# A nanobody against a Companilactobacillus N-acetyltransferase

The nanobody covers a mostly helical surface of an N-acetyltransferase from Companilactobacillus. One helix presents a mix of acidic and hydrophobic side chains, flanked by a second helical segment and by the strands near the N-terminus.

Target sequence: MELNHEDGRFYLEDNGKTIGELTYSKVEDNVISLDYTYVDEAYRGQGLAGRLFNAVVDFSDLKGLKIVPVCEYAKAAFENRPEIRFLLTENYQKLLKGEK

Starting nanobody: QVQLVESGGGLVQPGGSLRLSCAASGFTFSRSAMTWVRQAPGKGPEWIATIFVFGTEYYDDSTKGRFTISRDNAKNTLYLQMTSLKPEDTALYYCAKVTSFSIKIYASDIDYRGPGTQVTVSS

Co-folded model of the target and the binder:
Amino acid sequence: MELNHEDGRFYLEDNGKTIGELTYSKVEDNVISLDYTYVDEAYRGQGLAGRLFNAVVDFSDLKGLKIVPVCEYAKAAFENRPEIRFLLTENYQKLLKGEK
Amino acid sequence: QVQLVESGGGLVQPGGSLRLSCAASGFTFSRSAMTWVRQAPGKGPEWIATIFVFGTEYYDDSTKGRFTISRDNAKNTLYLQMTSLKPEDTALYYCAKVTSFSIKIYASDIDYRGPGTQVTVSS
């Protein structure tokens, strides 16, 4: 299973077939939104959405990008993993603290 | 200041296995992307694999399925598990700290490197 990257998209291929993807958009100079996460139904339950998410997190960390989670997978991931919340925009971090 | 020290190389028969280690100091290892590169005599450096801070791994096609990169942040140590070794895997293997997100790592993507450990695959 191959993890690939193009502008705006991380995707997984199995024997040339795309079986999962995570898409993102540039919304400001150093800010991306995580827009869509999908894994083919036949491939679910193997942690593949997590692999796609970790890829965009590693990408953002190294590039100095901040994240606005839009898709539900990304929102839940940041809620469950406090150690990566520093990658969220300051406004989103305040919402998490203030919204309790 | 930054130091990387590789170990675990040696002479091994074809089909054999080795585990290389890279002990890191002088920087925050847990916050750094790390890579393995090899250089055979008379050739330029060849990228093998990279592991990122949050667990993303990329492998060159020539060693994919045979070599596995891993890290232990508690021990500040990077690993390369090599299996099904071939004579063409004979090279100086070194670890490096990288500064770029890329599927393929180029020399300009490397911040620091160690002196390497020799792997020789011969019958």
């Amino acid at each position: 299973m191959e993890l690939n990257h193009e502008d705006g998209r991380f995707y997984l291929e199995d024997n040339g077939k795309t079986i999962g993807e995570l898409t993102y958009s540039k919304v400001e100079d150093n800010v991306i939104s995580l827009d869509y996460t999908y894994v083919d139904e036949a491939y679910r339950g193997q942690g593949l959405a997590g692999r796609l998410f970790n890829a965009v997190v590693d990408f953002s960390d190294l590039k100095g990008l901040k994240i606005v989670p839009v898709c539900e997978y990304a929102k839940a991931a940041f809620e469950n993993r406090p150690e990566i919340r520093f990658l969220l925009t300051e406004n989103y971090q305040k919402l998490l603290k203030g919204e309790k | 200041q930054v130091q990387l020290v590789e170990s675990g190389g040696g002479l091994v028969q074809p089909g054999g296995s080795l585990r290389l280690s890279c002990a890191a100091s002088g920087f925050t290892f847990s916050r750094s992307a790390m890579t393995w590169v090899r250089q055979a005599p008379g050739k330029g450096p060849e990228w093998i694999a990279t592991i990122f801070v949050f667990g993303t791994e990329y492998y060159d096609d020539s060693t994919k399925g045979r070599f596995t990169i891993s890290r232990d942040n508690a021990k500040n140590t990077l690993y390369l598990q090599m299996t099904s070794l071939k004579p063409e895997d004979t090279a100086l293997y070194y670890c490096a700290k990288v500064t770029s997100f890329s599927i393929k790592i180029y020399a300009s993507d490397i911040d620091y490197r160690g002196p390497g450990t020799q792997v020789t695959v011969s019958s």

All structures and outcomes here are computed predictions, and none has been tested experimentally. Residues are numbered sequentially along each chain, without an antibody numbering scheme.

In the starting design, binder residues 52 to 56 in CDR2 gather around target Asp58. Binder Phe101 in CDR3 lies between that helix and a strand, and binder Arg31 in CDR1 pairs with target Asp61. Target Glu2 forms a salt bridge with framework Lys64 but also lies near the binder's own Asp61, a like charge.

Every mutation is in the binder. Each variant is built on and compared with the reference, the best design so far.

## Phenylalanine 54 to aspartate, serine 100 to isoleucine

Binder Phe54 rests against target Val57, Asp58, Asp61, Ile84 and Phe86, and its backbone hydrogen-bonds to target Asn54 and Asp58. Ser100 in CDR3 grazes target Leu62. The variant scores far below the reference, and no reliable binding arrangement emerges. A carboxylate probably suits this hydrophobic, acid-edged patch badly, though either mutation could contribute.

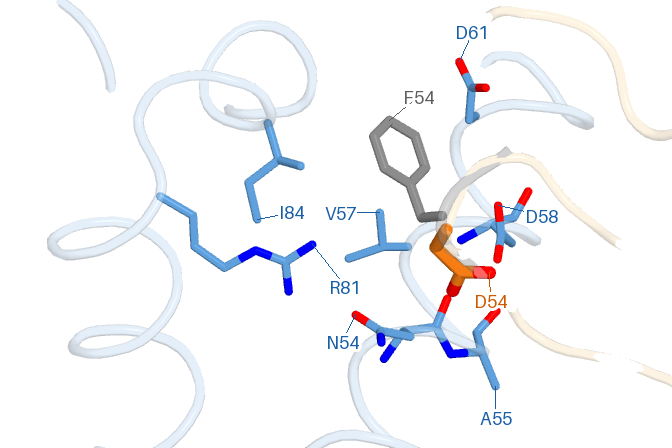
Phenylalanine 54 to aspartate, overlaid on the reference pose, with the old side chain gray, the new one orange and target residues, including Val57, Asp58 and Ile84, blue. Dashes in these pictures mark polar contacts in a single prediction; only those that persist from model to model count as bonds in the text.

## Threonine 56 to tyrosine, serine 100 to valine

Binder Thr56 hydrogen-bonds to target Asp58 and to the backbone of target Asn54 and Ala55, while binder Ser100 only brushes target Leu62. The calculation strongly disfavors the pair and cannot place the nanobody with confidence. Loss of threonine's short-reach hydrogen bonds is a plausible cause, but the two mutations are not separated here.

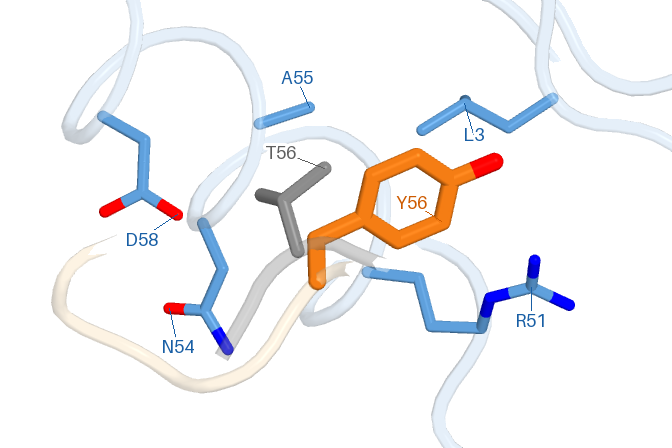
Threonine 56 to tyrosine, near target Asn54, Ala55 and Asp58.

## Valine 53 to glycine, phenylalanine 54 to arginine

In CDR2, Val53 bonds to target Asp58 through its backbone, and Phe54 spans the two target helices. The result is a much poorer predicted binder with no settled position on the target. Glycine may loosen the loop, and arginine removes the aromatic ring.

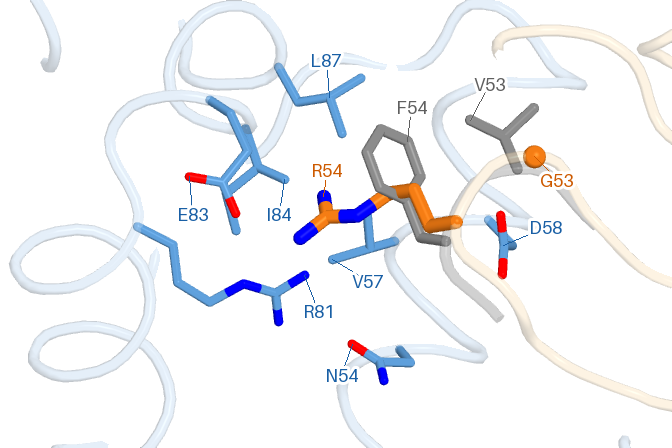
Valine 53 to glycine and phenylalanine 54 to arginine, overlaid on the reference pose near target Val57, Asp58 and Ile84.

## Phenylalanine 54 to arginine

This variant changes only the ring that meets target Val57, Ile84 and Phe86. It is expected to reduce affinity sharply, and again no dependable complex is predicted. Arginine is thus damaging without the glycine, which suggests that nearby target acids cannot compensate for lost hydrophobic packing.

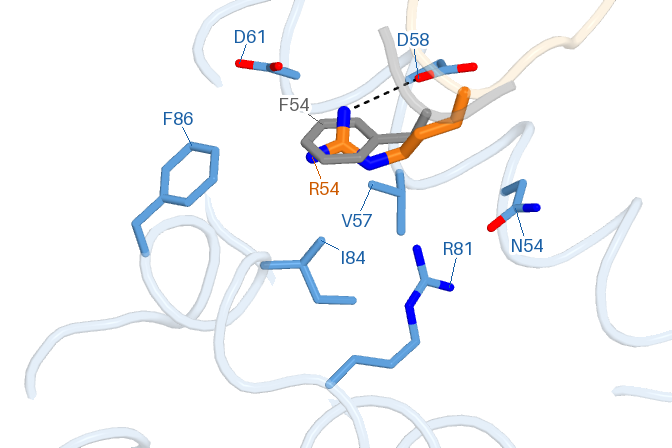
Phenylalanine 54 to arginine, among target Val57, Asp61, Ile84 and Phe86.

## Phenylalanine 52 to tyrosine

Phe52 in CDR2 lies against target Asp58 and Leu62. Adding a hydroxyl is favored by the calculation, and this variant becomes the reference. Tyrosine keeps the same partners, while binder Thr56 loses its packing against target Ala55. A more polar ring may suit a site beside an aspartate, but the contacts do not explain the gain.

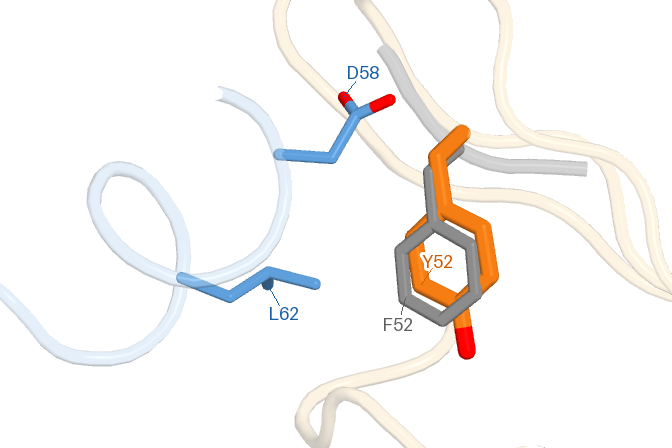
Phenylalanine 52 to tyrosine, beside target Asp58 and Leu62.

## Serine 102 to proline

Ser102 in CDR3 has no lasting contact with the target. The variant scores below the reference. Proline makes no steady contact either, and the backbone hydrogen bond from binder Phe54 to target Asn54 disappears. Constraining the backbone next to binder Phe101 may shift how the nanobody sits.

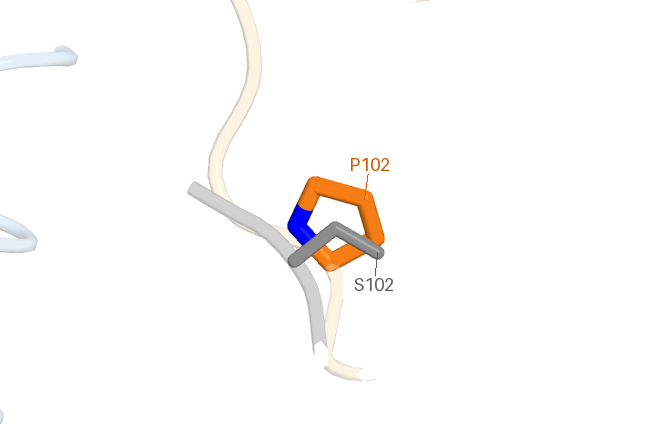
Serine 102 to proline, with no target residue close enough to draw.

## Threonine 56 to tyrosine

In the current reference, binder Thr56 hydrogen-bonds to target Asp58 and the backbone of target Asn54. Tyrosine alone gives a far poorer predicted binder, whose placement is uncertain. The damage needs no accompanying change at binder position 100. A bulky ring probably cannot fit where threonine holds its hydroxyl close to the helix.

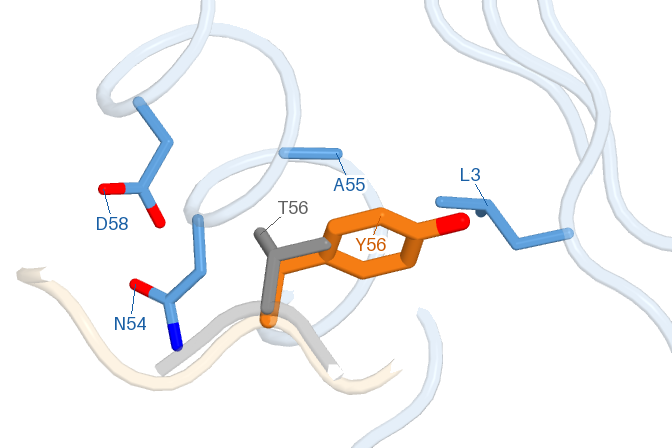
Threonine 56 to tyrosine, with target Leu3, Asn54, Ala55 and Asp58.

## Glutamate 57 to isoleucine, serine 102 to proline

Neither Glu57 in CDR2 nor Ser102 in CDR3 touches the target consistently. The calculation disfavors the combination. The new residues also lack steady contacts, and binder Tyr52 loses its contact with target Leu62. Proline is unfavorable alone, so it may account for this result.

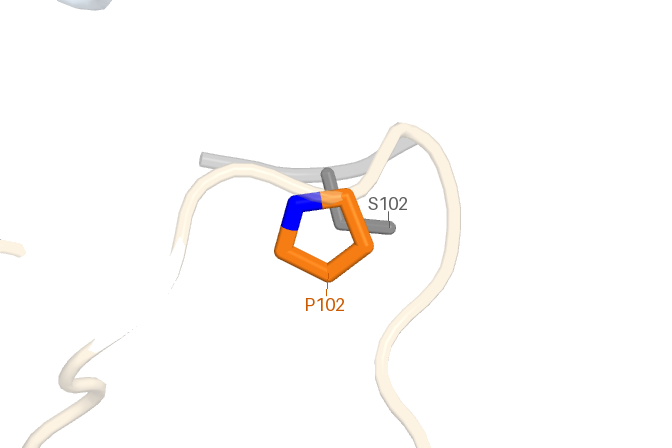
Serine 102 to proline in the double variant, with no target residue within drawing range.

## Phenylalanine 54 to histidine

Binder Phe54 reaches from the main target helix across to target Ile84 and Phe86. Histidine is expected to reduce affinity. It keeps the backbone hydrogen bonds and the packing along the main helix, and adds a hydrogen bond to target Asp61, but loses target Ile84 and Phe86. The new polar bond seems worth less than that hydrophobic contact.

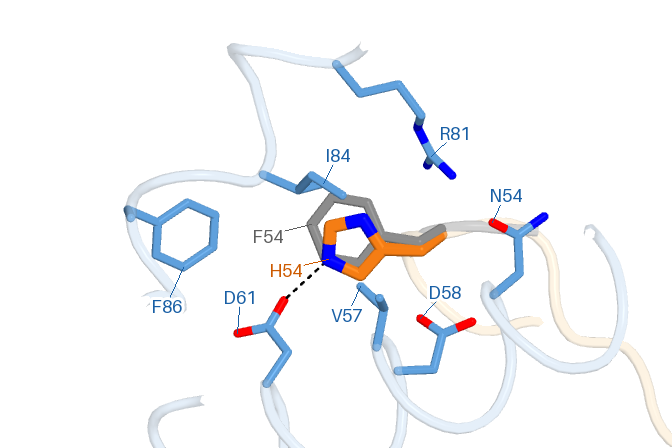
Phenylalanine 54 to histidine, near target Asp61, Ile84 and Phe86.

## Phenylalanine 54 to tyrosine

Here a hydroxyl is added to the binder ring that meets target Val57, Ile84 and Phe86. The variant scores about level with the reference and is not carried forward. Tyrosine retains the packing except against target Phe86, and binder Thr56 loses its bond to the backbone of target Asn54. A six-membered aromatic ring appears to supply most of what this site needs.

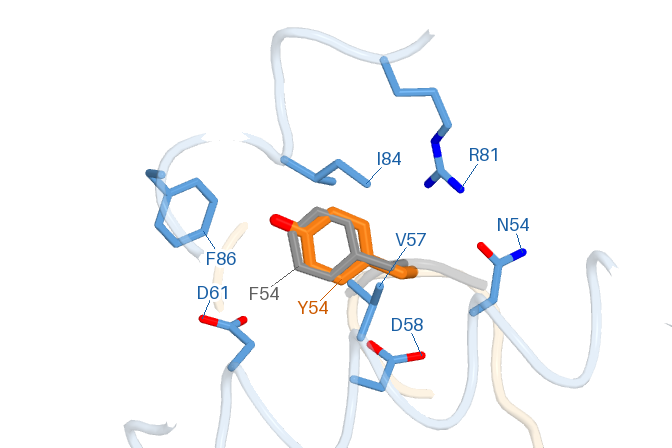
Phenylalanine 54 to tyrosine, near target Val57, Ile84 and Phe86.

## Valine 53 to tyrosine, phenylalanine 101 to isoleucine

Binder Val53 offers a backbone hydrogen bond to target Asp58, and binder Phe101 nestles among target Phe10, Asp58, Phe59 and Leu62. The variant is heavily disfavored, with no convincing docked arrangement. Isoleucine may underfill the aromatic site, or tyrosine may crowd CDR2; the effects cannot be told apart.

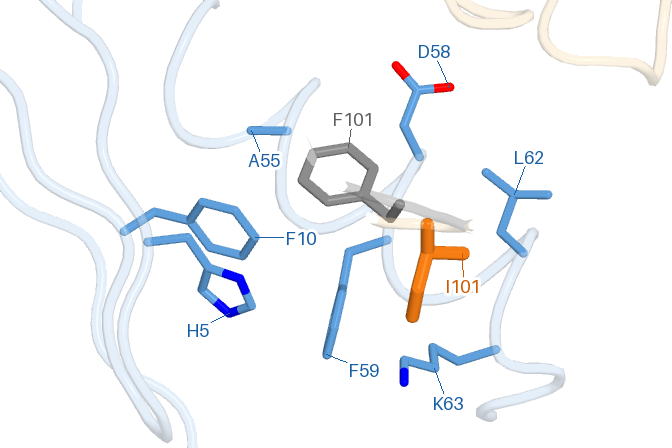
Phenylalanine 101 to isoleucine, overlaid on the reference pose near target Phe10, Phe59 and Leu62.

## Arginine 31 to tyrosine

Arg31 in CDR1 forms a salt bridge with target Asp61. Its replacement scores far below the reference. Tyrosine finds no steady partner, and a hydrogen bond gained between binder Thr56 and the backbone of target Ala55 does not make up the loss. The charge pair is probably an important anchor.

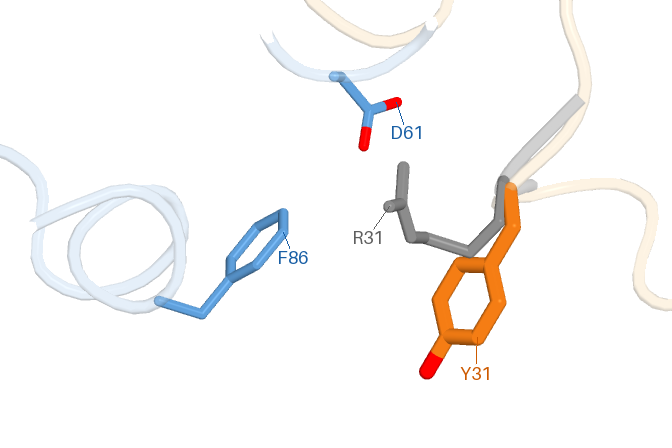
Arginine 31 to tyrosine, with target Asp61 and Phe86.

## Serine 32 to alanine, lysine 104 to arginine

Ser32 in CDR1 and Lys104 in CDR3 both lack persistent target contacts. Together the mutations give a better predicted binder, and both enter the reference alongside Tyr52. Neither new side chain engages the target steadily, so the contacts offer no explanation. An effect on loop shape is possible, from either mutation or both.

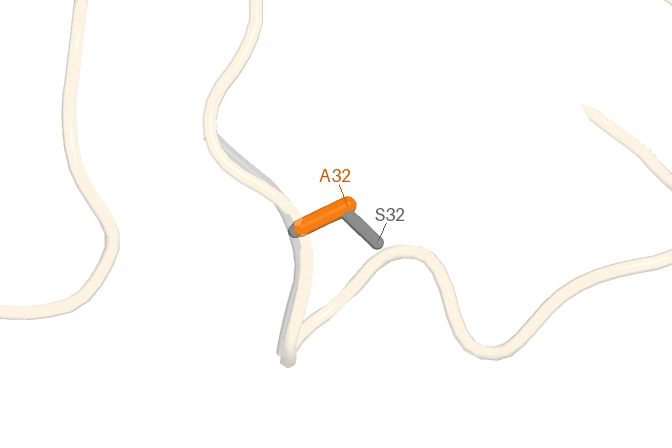
Serine 32 to alanine, with no target residue near enough to show.

## Tyrosine 52 to histidine

Binder Tyr52 leans on target Asp58 and Leu62. Histidine is expected to reduce affinity greatly. It touches target Asp58 but no longer Leu62, and binder Phe54 loses its backbone bond to target Asn54. The smaller, more polar ring apparently cannot cover the leucine as phenylalanine and tyrosine do.

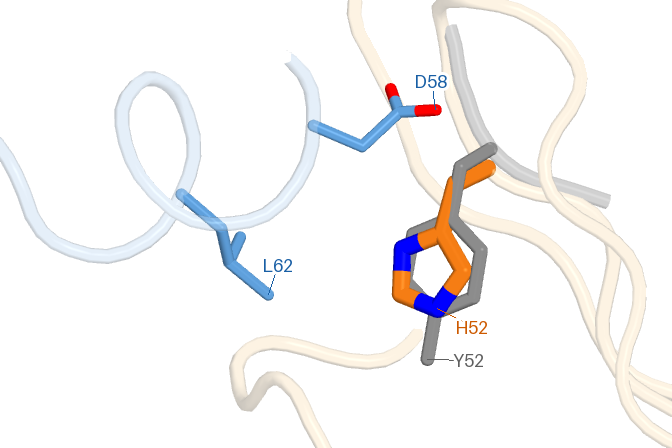
Tyrosine 52 to histidine, beside target Asp58 and Leu62.

## Arginine 31 to alanine, phenylalanine 54 to valine

Binder Arg31 pairs with target Asp61, and binder Phe54 fills the adjoining hydrophobic patch. The calculation strongly disfavors this variant and finds no trustworthy binding mode. Losing both the charge and the ring probably removes two supports, although the share of each is unknown.

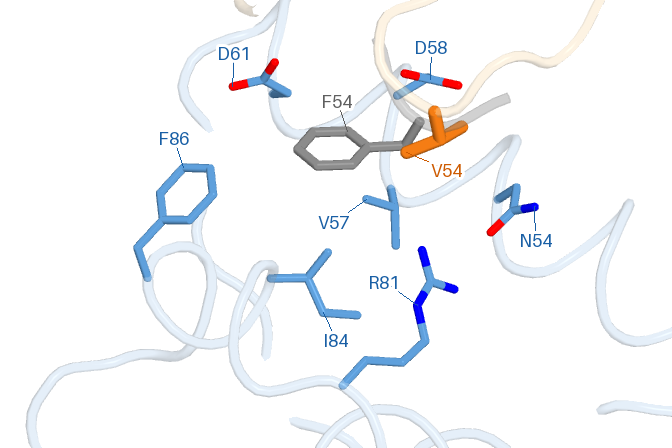
Phenylalanine 54 to valine, overlaid on the reference pose near target Val57, Ile84 and Phe86.

## Tyrosine 58 to phenylalanine, isoleucine 103 to arginine

Tyr58 in CDR2 rests on target Leu3, while Ile103 in CDR3 only skims target Leu3, Asn4 and His5. The pair is expected to enhance affinity, and both mutations join the reference. Binder Phe58 keeps the leucine contact, binder Arg103 forms a salt bridge with target Glu2, and binder Phe101 gains contact with target Ala55. The added positive charge plausibly helps, since target Glu2 lies near an acidic framework residue, but neither mutation is tested alone.

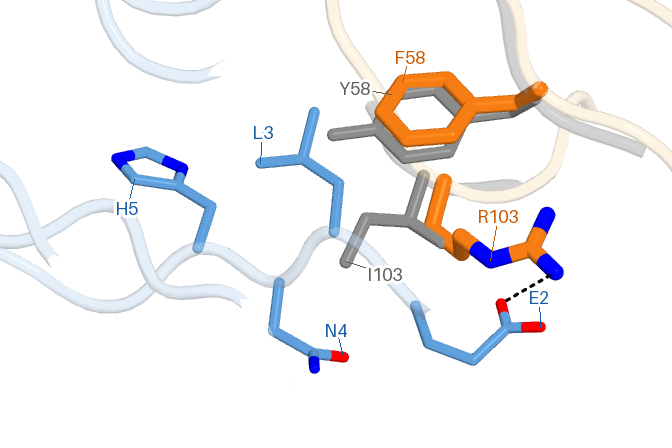
Tyrosine 58 to phenylalanine and isoleucine 103 to arginine, by target Glu2, Leu3, Asn4 and His5.

## Phenylalanine 54 to lysine

The ring of binder Phe54 touches target Asp58 and Asp61 as well as their hydrophobic neighbors. With lysine the design scores far below the reference and has no well-defined placement. As with arginine, a flexible cation seems unable to stand in for a flat nonpolar ring, even beside acids.

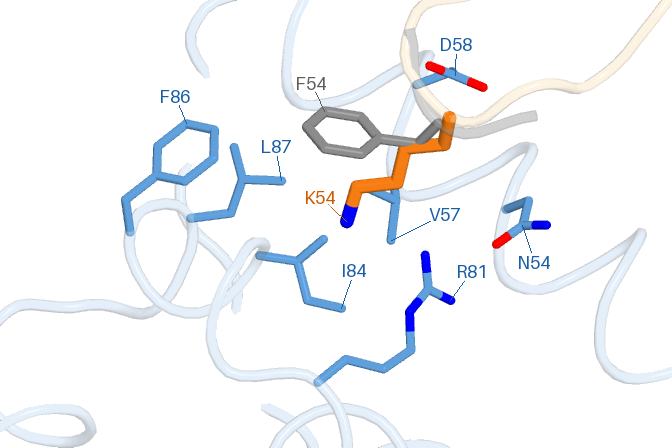
Phenylalanine 54 to lysine, overlaid on the reference pose near target Val57, Asp58, Ile84 and Phe86.

## Glutamate 57 to isoleucine

Binder Glu57 has no regular partner on the target. Predicted binding is essentially unchanged, and the reference keeps glutamate. Isoleucine likewise makes no stable contact. This supports the inference that proline causes the decline when the two are combined, although that comparison uses an earlier reference.

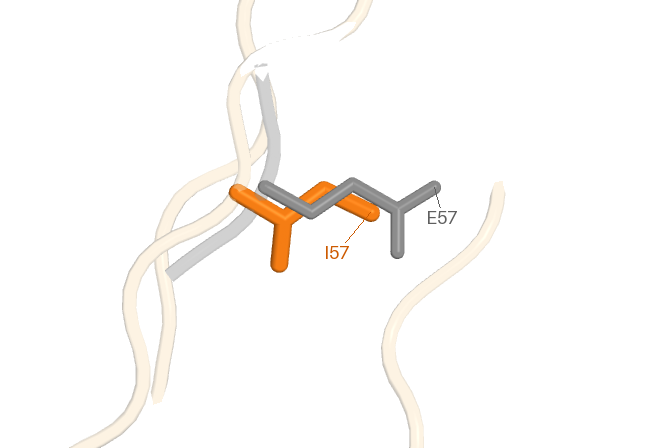
Glutamate 57 to isoleucine, with no target residue close enough to appear.

## Serine 100 to methionine, phenylalanine 101 to leucine

Binder Ser100 lightly touches target Leu62, and binder Phe101 now contacts target Phe10, Ala55, Asp58, Phe59 and Leu62. This is a much poorer predicted binder, with no reliable fit to the target. Leucine, like isoleucine, may be a poor substitute for a ring among the target's phenylalanines, but methionine could also be responsible.

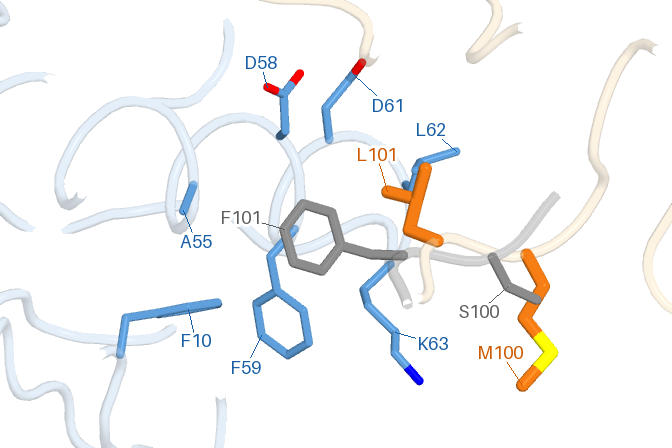
Serine 100 to methionine and phenylalanine 101 to leucine, overlaid on the reference pose near target Phe10, Phe59 and Leu62.

## The final design

The best design carries serine 32 to alanine, phenylalanine 52 to tyrosine, tyrosine 58 to phenylalanine, isoleucine 103 to arginine and lysine 104 to arginine. It scores far above the starting nanobody, and its interface is predicted with confidence.

Final sequence: QVQLVESGGGLVQPGGSLRLSCAASGFTFSRAAMTWVRQAPGKGPEWIATIYVFGTEFYDDSTKGRFTISRDNAKNTLYLQMTSLKPEDTALYYCAKVTSFSRRIYASDIDYRGPGTQVTVSS

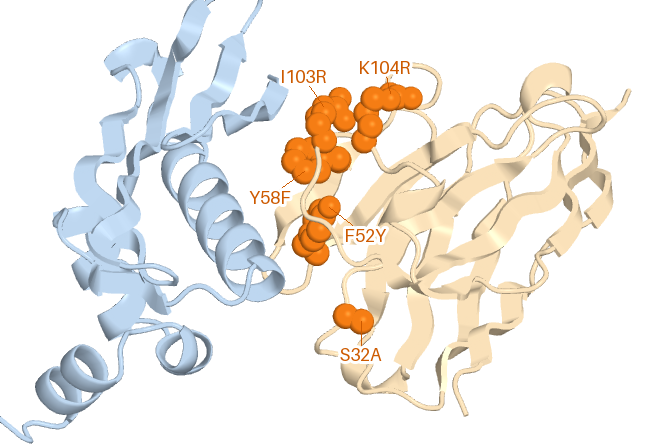
The final complex, with the target pale blue, the binder pale orange and side chains that differ from the start as orange spheres.

## What the target wants from a binder

The predictions favor a CDR2 loop that surrounds target Asp58 with backbone hydrogen bonds from binder residues 53 to 56, reinforced by the small hydroxyl-bearing side chain of Thr56. Aromatic rings flank this polar center. Binder position 54 does best with phenylalanine or tyrosine against target Val57 and Ile84, and binder position 52 with tyrosine over target Leu62. Binder Phe101 also looks worth keeping against target Phe10 and Phe59, though it is replaced only alongside other mutations.

Positive charge is favored at the edges, where binder Arg31 meets target Asp61, and binder Lys64 and Arg103 meet target Glu2. The support for binder Arg103 is shared with Phe58, just as Ala32 and Arg104 are supported only as a pair.

In the binder, the calculations argue against charge at position 54, histidine at 52 or 54, a bulky ring at 56, proline at 102 and removal of Arg31. Despite the acids on this surface, they favor keeping its hydrophobic patches covered by rings and pairing charges around the rim.